# Reading an antibody interface with Gordonia SRP19

An arginine flanked by two lysines on one side and an aspartate on the other marks a highly charged loop in SRP19 from Gordonia, the target here. The binder is an antibody Fv of 230 residues.

Target sequence: MIPAYRSSMFTFTRYDPVVLEDLNKKAKKAGLHVADAKKRDLYSIRKVKNGKLVAKNVDADEALRVIKQYK

Starting design: VH: QVQLVQSGAEVKKPGASVKVSCKASGYIFRWFYIHWVRQAPGQGLEWMGRIRTYTGETKYAPRLQDRVTMTRDTSTSTVYMELSSLRSEDTAVYYCARAQSYHGLDYWGQGTTVTVSS VL: DVVMTQSPLSLPVTLGQPASISCKSSQSLLDDNGDSPLHWFQQRPGQSPRRLIYKASNRSSGVPDRFSGSGSGTDFTLKISRVEAEDVGVYYCMQNVQEPLTFGQGTRLEIK

Computed backbone of the complex, before any changes:
Amino acid sequence: MIPAYRSSMFTFTRYDPVVLEDLNKKAKKAGLHVADAKKRDLYSIRKVKNGKLVAKNVDADEALRVIKQYK
Amino acid sequence: QVQLVQSGAEVKKPGASVKVSCKASGYIFRWFYIHWVRQAPGQGLEWMGRIRTYTGETKYAPRLQDRVTMTRDTSTSTVYMELSSLRSEDTAVYYCARAQSYHGLDYWGQGTTVTVSS
Amino acid sequence: DVVMTQSPLSLPVTLGQPASISCKSSQSLLDDNGDSPLHWFQQRPGQSPRRLIYKASNRSSGVPDRFSGSGSGTDFTLKISRVEAEDVGVYYCMQNVQEPLTFGQGTRLEIK
């Protein structure tokens, strides 16, 4: 089985599972949900309550910033 | 703010080893790879290899793979690069840099000068 | 290995004038996401490299808008619309579509 992320530059995965898991742990506290944006290592963020888009096509650092600053 | 702070300059004799540290701060350490890139005096940049900080998995440049070892200590958010069997051609500034997947090397350490002389 | 070829290797420029640096790869850098992981770095004298442009055309945070990148596949260009004294240094392109990561030879930008 080929490793899921970055074991080789020829292994194409859309996102690192540890990043998405960590983002969602933080997002849950803010009432947000993070999913991959269907582009490599980009994410979307939506409100859990109504699914409304909060951020689109953001990288991990930006996603974290959006979550931390969300009220 | 993202910071990569490297250990100080080293002077070594041929045949010795050097171990350079790179301490990361200001971001989630396990999210990013750390790469090592060196630059001989007056020369361009040469990629040496990288480590996935979460797992410790490494990949090394074929030219160096017999002599380079990269490790990390997650408790201190520190990566180490060790180069053995040093030669004068290994005289260079050694940089650590973090990688966000295919987004390039976005933050670089200050560099560590290693001088190998007989 | 992907070979990255820069031109020119030396670029004397008059203050306030535009500068253009070419980077060509020995094979396509187009990835399955439709991006080209081709990045531009600036190394000022005595300093570490600094990322200017990532994925061909995206400006890094804090980089002045006089810097721009373009290109896709194998042919890439870094442009400086109006060269300032602080722009002196060596510019490198780099690909990270595959390992080993490879850099261009560098372009030394100097003020005439």
């Amino acid at each position: 089985m080929i490793p899921a992320y970055r074991s080789s530059m020829f292994t194409f995965t859309r996102y690192d599972p540890v990043v998405l898991e960590d983002l969602n742990k933080k997002a849950k506290k803010a009432g947000l949900h993070v999913a991959d944006a269907k582009k490599r290592d980009l994410y979307s963020i939506r409100k859990v309550k109504n699914g409304k888009l909060v951020a689109k096509n953001v990288d991990a650092d930006e996603a974290l910033r959006v979550i931390k600053q969300y009220k | 703010q993202v910071q990569l702070v490297q250990s100080g300059a080293e002077v070594k004799k041929p045949g010795a080893s050097v171990k350079v540290s790179c301490k990361a701060s200001g971001y989630i350490f396990r999210w990013f790879y750390i790469h090592w890139v060196r630059q001989a005096p007056g020369q361009g940049l040469e990629w040496m290899g990288r480590i996935r900080t979460y797992t410790g998995e490494t990949k090394y440049a074929p030219r160096l793979q017999d002599r380079v070892t990269m490790t990390r200590d997650t408790s201190t958010s520190t990566v180490y690069m060790e180069l053995s069997s040093l030669r004068s051609e290994d005289t260079a500034v050694y940089y650590c840099a973090r990688a966000q997947s295919y987004h390039g090397l976005d933050y670089w350490g200050q560099g560590t000068t290693v001088t190998v002389s007989s | 290995d992907v070979v990255m070829t820069q031109s020119p290797l030396s670029l004397p420029v008059t203050l306030g004038q535009p500068a253009s640096i070419s980077c060509k790869s020995s094979q396509s850098l187009l990835d399955d996401n439709g991006d080209s992981p081709l990045h531009w770095f600036q190394q000022r004298p005595g300093q570490s490299p600094r990322r200017l442009i990532y994925k061909a055309s995206n400006r890094s945070s804090g980089v002045p808008d006089r810097f721009s990148g373009s290109g896709s596949g194998t042919d890439f260009t870094l442009k400086i619309s109006r060269v300032e004294a602080e722009d002196v240094g060596v510019y490198y392109c780099m690909q990270n579509v595959q390992e080993p990561l490879t850099f261009g030879q560098g372009t030394r930008l100097e003020i005439k």

All the structures and outcomes below come from model predictions, and none has been measured. Binder residues always carry the label heavy or light, and all others belong to the target. Numbering runs sequentially along each chain, without an antibody scheme. Each round is compared with the baseline, meaning the best design so far.

## 1. Heavy W31N

Heavy W31N underperforms the starting design in silico by a wide margin. The CDR-H1 tryptophan lies against the target's helical residues V19, D22, L23, A60 and L64, and hydrogen bonds to D22. The asparagine variant cannot be placed reliably, probably because a small polar side chain cannot cover this mostly hydrophobic patch.

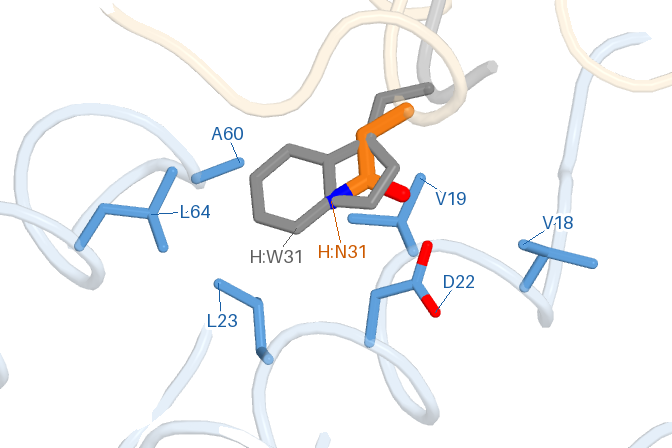
Heavy W31N, with the old side chain gray, the new one orange, and target V18, V19, D22, L23, A60 and L64 blue. Throughout, dashed lines are the polar contacts of just the one model drawn; the description keeps to bonds found in a majority of the models.

## 2. Heavy W31Y and light D32L

Pairing heavy W31Y with light D32L is far inferior by the score. Both the tryptophan and a CDR-L1 salt bridge to R40 are removed, and no dependable pose remains. Tyrosine may be too small a substitute for the indole, although the two replacements are not separated here.

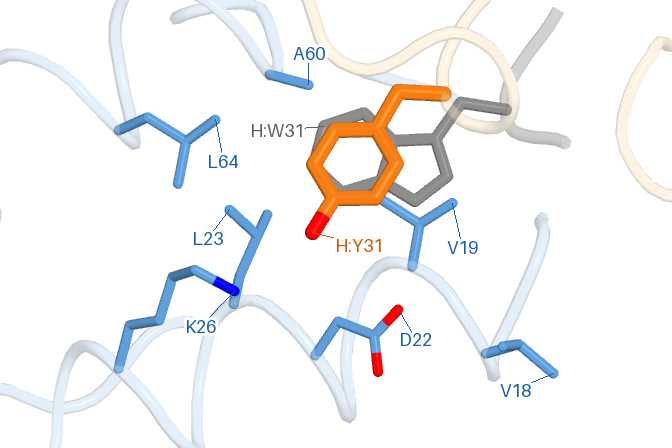
Heavy W31Y among target V19, D22, L23, A60 and L64.

## 3. Heavy R98Q

With heavy R98Q, the design underperforms in silico. This arginine at the base of CDR-H3 forms a salt bridge with D61 on a target helix. Neutral glutamine cannot supply that charge pairing, a likely reason why its complex is too uncertain to interpret.

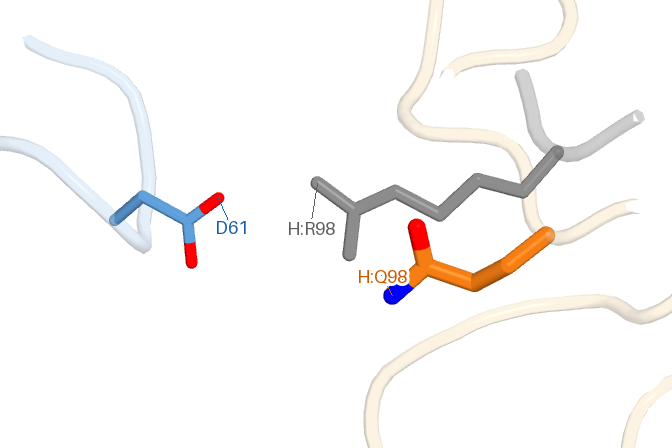
Heavy R98Q beside target D61.

## 4. Light V97L and light Q98F

Light V97L plus light Q98F ties with the baseline by the score. Both original CDR-L3 residues only graze M9. The leucine rests on R6 and makes a backbone hydrogen bond with S7, while the phenylalanine lies along A4, Y5 and R6. This extra contact near the target's N-terminus brings no predicted advantage, and neither replacement is kept.

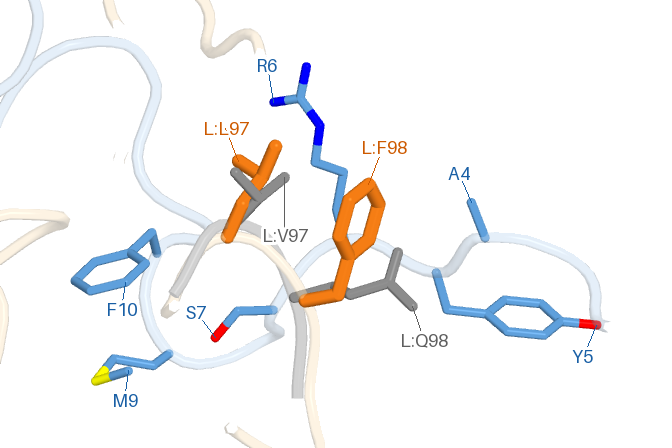
Light V97L and light Q98F with target A4, Y5, R6, S7 and M9.

## 5. Light D32I

Light D32I makes little difference in silico and is set aside. The salt bridge to R40 disappears, isoleucine finds no stable partner, and the pose moves. This charge pair seems more dispensable than the one at D61.

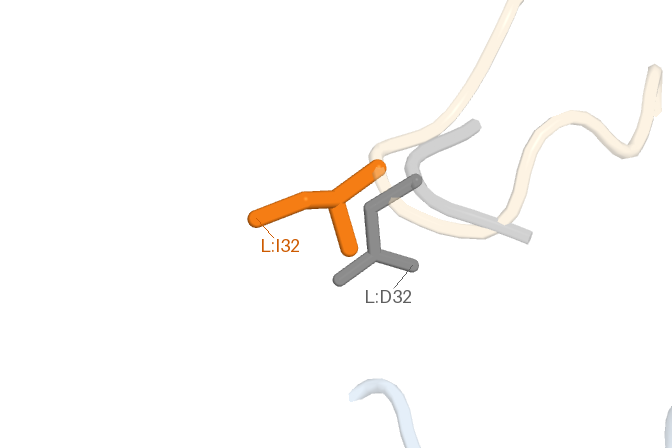
Light D32I, with the old binder laid onto the new pose and no target residue close enough to draw.

## 6. Heavy H103S and light L101I

Together, heavy H103S and light L101I outperform the baseline in silico, and both are carried forward. The CDR-H3 histidine skims R40, D41, L42 and D59, whereas serine only brushes D41. In CDR-L3, the isoleucine gives up a marginal contact with M9.

Elsewhere, light K55 gains a hydrogen bond to the R40 backbone as light N33 loses one. The smaller serine may let the charged loop settle differently, but either replacement could be responsible.

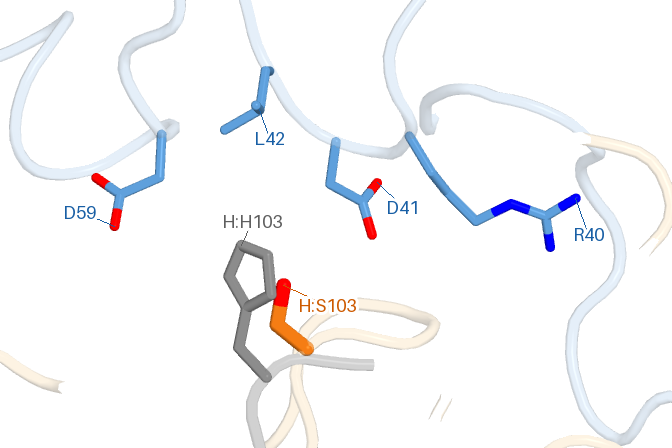
Heavy H103S near target R40, D41, L42 and D59.

## 7. Heavy Y54G

By the score, heavy Y54G is inferior to the new baseline. The CDR-H2 tyrosine covers V18, while glycine hardly reaches D16. The binder shifts, losing heavy I28 against L64 and the light K55 bond to R40, so the ring may help hold the whole Fv in position.

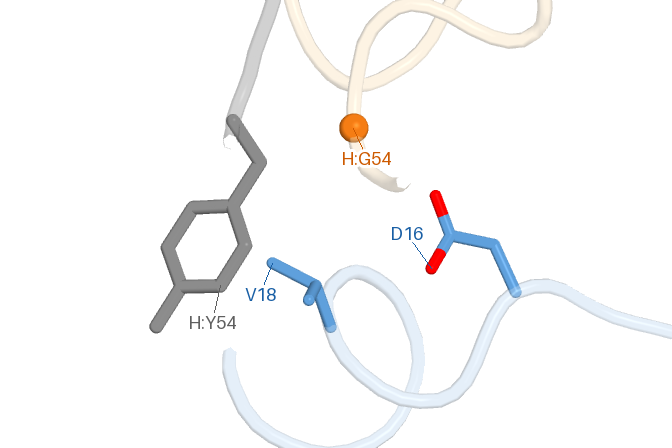
Heavy Y54G with target D16 and V18.

## 8. Heavy H35W

The heavy H35W variant underperforms in silico. Neither side chain at this CDR-H1 position holds a steady target contact, and the altered pose actually adds CDR-H3 contacts with D41. The contacts do not explain the result, though tryptophan might crowd the antibody's interior.

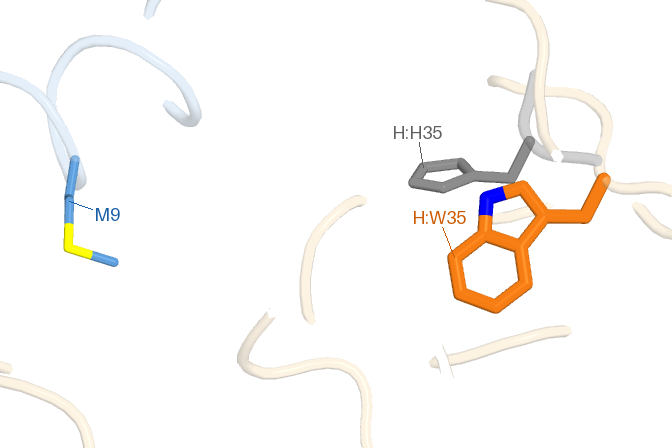
Heavy H35W and target M9.

## 9. Heavy Y27F and heavy R98W

Combining heavy Y27F with heavy R98W gives a design far inferior by the score. The CDR-H1 tyrosine only grazes D61, whereas the arginine forms the salt bridge to it. The variant has no trustworthy pose. Losing the charge is a plausible cause given round 3, but the larger drop cannot be assigned to either replacement.

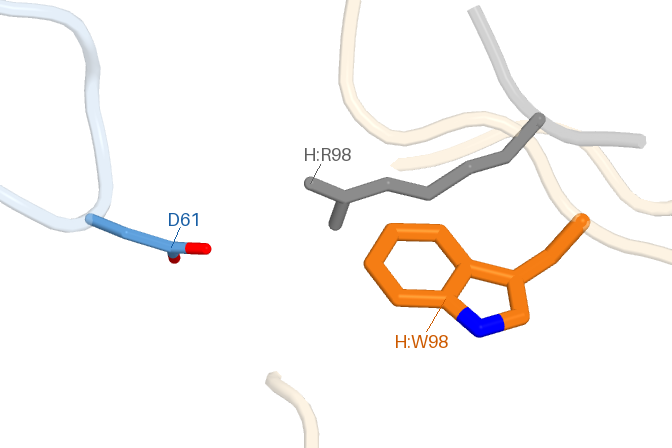
Heavy R98W next to target D61.

## 10. Light D32I

On the current baseline, light D32I again comes out level in silico and is not adopted. Here the aspartate pairs with R6, and isoleucine has no lasting contact. A salt bridge that changes partners between models may contribute little.

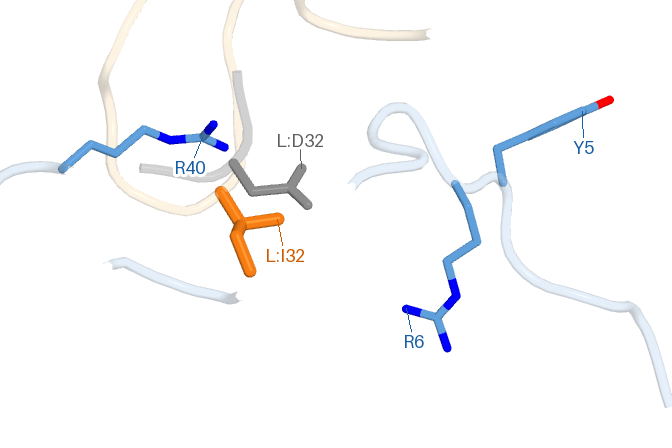
Light D32I with target Y5, R6 and R40.

## 11. Light N33R

Light N33R is superior by the score and joins the baseline. The CDR-L1 asparagine rests against R40. Arginine keeps that packing and adds a hydrogen bond to the K38 backbone. As the pose adjusts, heavy Q100 bonds to Y43 and heavy S101 to the R14 backbone.

Placing an arginine beside R40 looks unfavorable on charge alone. The likely lesson is that a long donor able to reach exposed backbone can outweigh some repulsion.

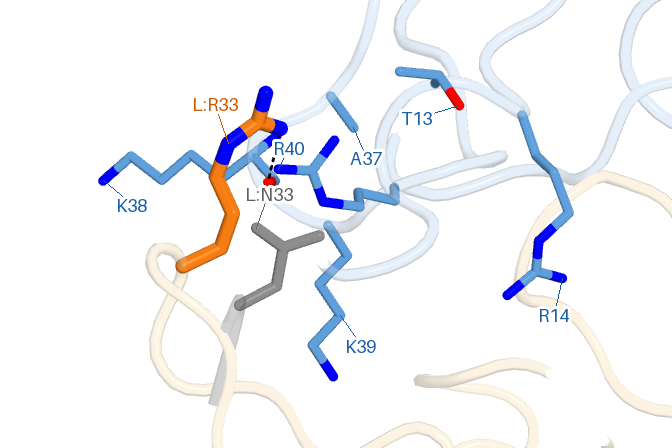
Light N33R alongside target R14, A37, K38, K39 and R40.

## 12. Light E99S

The score is essentially unchanged by light E99S, so the glutamate stays. In CDR-L3 it packs against R14 and forms a salt bridge with it. Serine instead contacts F12, as do heavy W47, heavy R50 and heavy K59. The new packing may offset the lost charge pair.

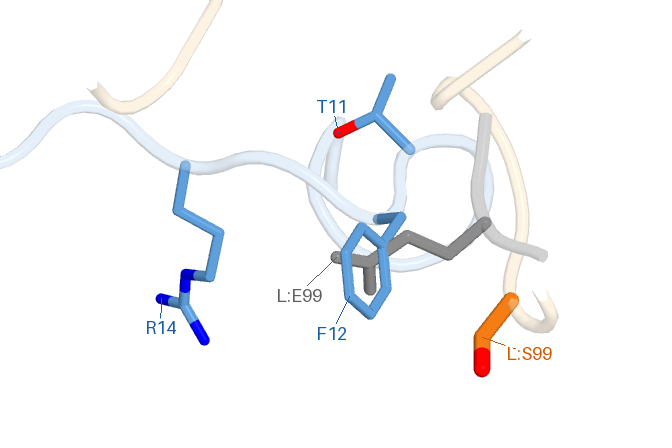
Light E99S near target T11, F12 and R14.

## 13. Light R33Y

In silico, light R33Y underperforms. Tyrosine lies against T13, R14 and R40 but lacks the arginine's bond to the K38 backbone. The pose changes, and the heavy-chain hydrogen bonds gained in round 11 disappear. Asparagine, arginine and tyrosine all contact R40, so reaching the backbone at K38 may be what sets arginine apart.

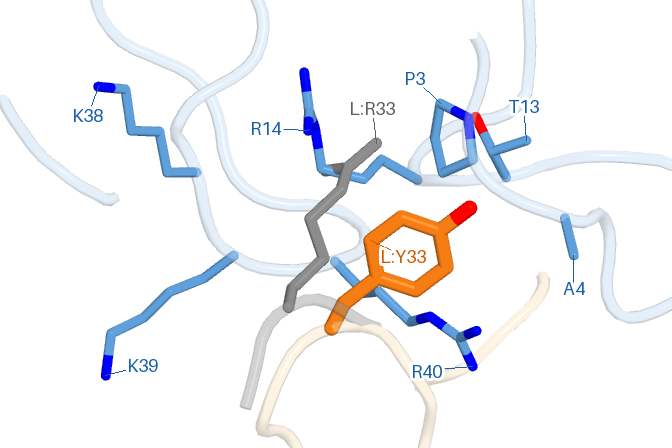
Light R33Y with target T13, R14, K38 and R40.

## 14. Heavy Q100F

Heavy Q100F proves inferior by the score. The CDR-H3 glutamine sits against D41 and hydrogen bonds to Y43 on a target strand. Phenylalanine touches Y15, V19, D41, Y43 and A60 but cannot make that bond, and neighboring polar links to D41 and R14 are lost too. Broader hydrophobic contact apparently does not repay those losses.

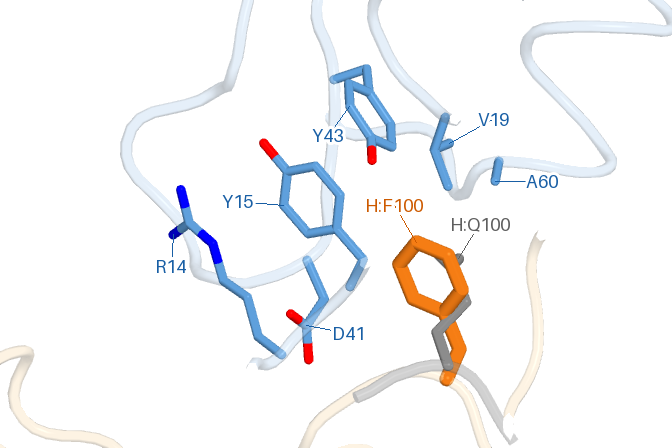
Heavy Q100F among target Y15, V19, D41, Y43 and A60.

## 15. Heavy Y102N and light N96L

Heavy Y102N with light N96L underperforms in silico. The CDR-H3 tyrosine spans T11, F12, R14 and R40, whereas asparagine only skims R40 and D41. In CDR-L3, leucine trades a backbone hydrogen bond to R14 for packing against F12. The pose moves, and either loss could account for the decline.

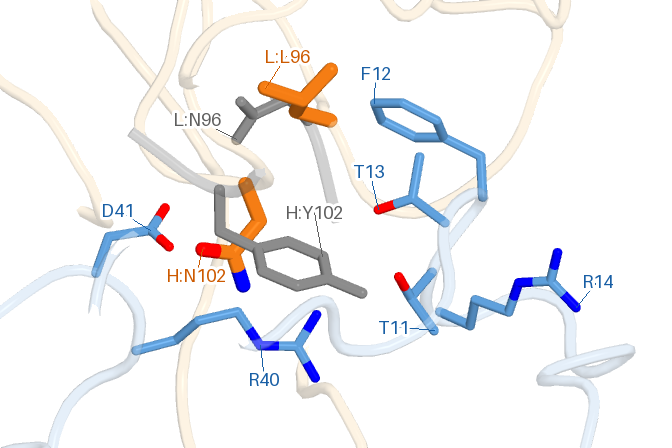
Heavy Y102N and light N96L with target T11, F12, R14, R40 and D41.

## 16. Light P37L

Light P37L outperforms the baseline in silico and is retained. The CDR-L1 proline has no consistent target contact, and leucine only just reaches R14. Light R33 gains a bond to the A37 backbone and heavy Y102 packs against D41, while the salt bridges from light D31 to R40 and light E99 to R14 disappear. The benefit is probably indirect, perhaps because removing proline lets the loop adjust.

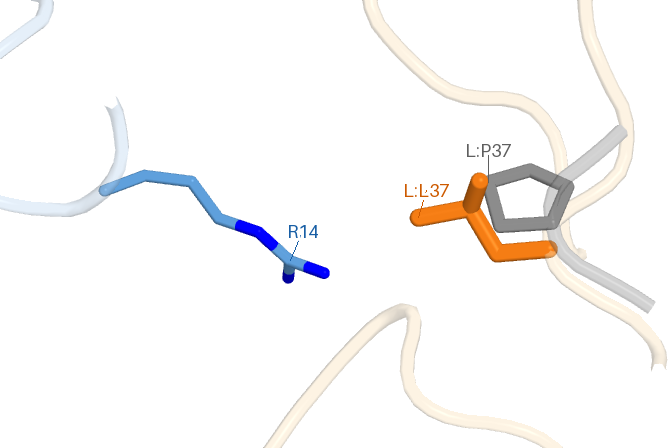
Light P37L beside target R14.

## 17. Heavy S103H and light D31E

The combination of heavy S103H and light D31E is inferior by the score. Histidine presses against D41 and L42 in place of the serine's backbone hydrogen bond to D41, and light R33 loses its bond to A37. Either acid at light position 31 merely brushes R40. Together with round 6, this suggests that serine suits heavy position 103 better, though neither round isolates it.

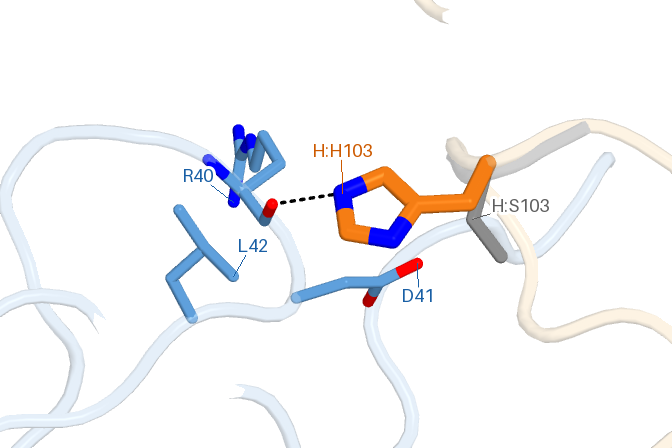
Heavy S103H with target R40, D41 and L42.

## 18. Heavy F32L and heavy Y102H

With heavy F32L and heavy Y102H, the design underperforms severely in silico. The CDR-H1 leucine loses the phenylalanine's faint contact with A60 and D61. Histidine keeps the R40 contact and the backbone bond to D41, but packs against T13 instead of R14 and D41. The shifted pose also breaks the bonds from heavy Q100 to Y43 and heavy S101 to R14. Either original ring could be supporting that network.

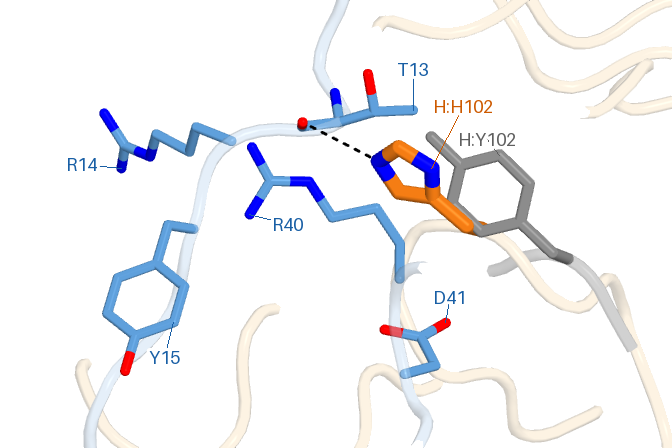
Heavy Y102H near target T13, R14, R40 and D41.

## What the predictions favor

The best design overall is the round 16 baseline, which carries heavy H103S, light L101I, light N33R and light P37L. It is far superior to the start by the score, and its interface is predicted with confidence.

Final design: VH: QVQLVQSGAEVKKPGASVKVSCKASGYIFRWFYIHWVRQAPGQGLEWMGRIRTYTGETKYAPRLQDRVTMTRDTSTSTVYMELSSLRSEDTAVYYCARAQSYSGLDYWGQGTTVTVSS VL: DVVMTQSPLSLPVTLGQPASISCKSSQSLLDDRGDSLLHWFQQRPGQSPRRLIYKASNRSSGVPDRFSGSGSGTDFTLKISRVEAEDVGVYYCMQNVQEPITFGQGTRLEIK

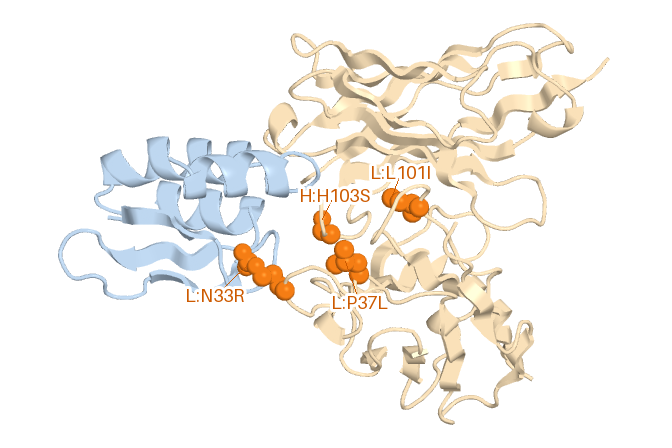
The final complex, with the target pale blue, the binder pale orange, and side chains that differ from the start as orange spheres.

On the target's helices, the predictions favor a large aromatic, heavy W31, across V19, L23, A60 and L64. They also favor the ring of heavy Y54 against V18 and the positive charge of heavy R98 opposite D61.

At the loops and the adjoining strand, they favor well-placed hydrogen bonds: long light R33 reaching the backbone of A37 and K38, and polar heavy Q100 meeting Y43. Leucine is preferred to proline at light position 37, probably for loop shape. Tyrosine at heavy position 102 and a small residue at heavy position 103 also look preferable, although that evidence comes from paired replacements.

The models argue against shrinking the aromatics on the helices, neutralizing the partner of D61, putting tryptophan at heavy position 35, or exchanging light R33 or heavy Q100 for aromatic bulk. Extra packing at the target's N-terminus and the salt bridges from light D32 and light E99 appear to add little to predicted binding.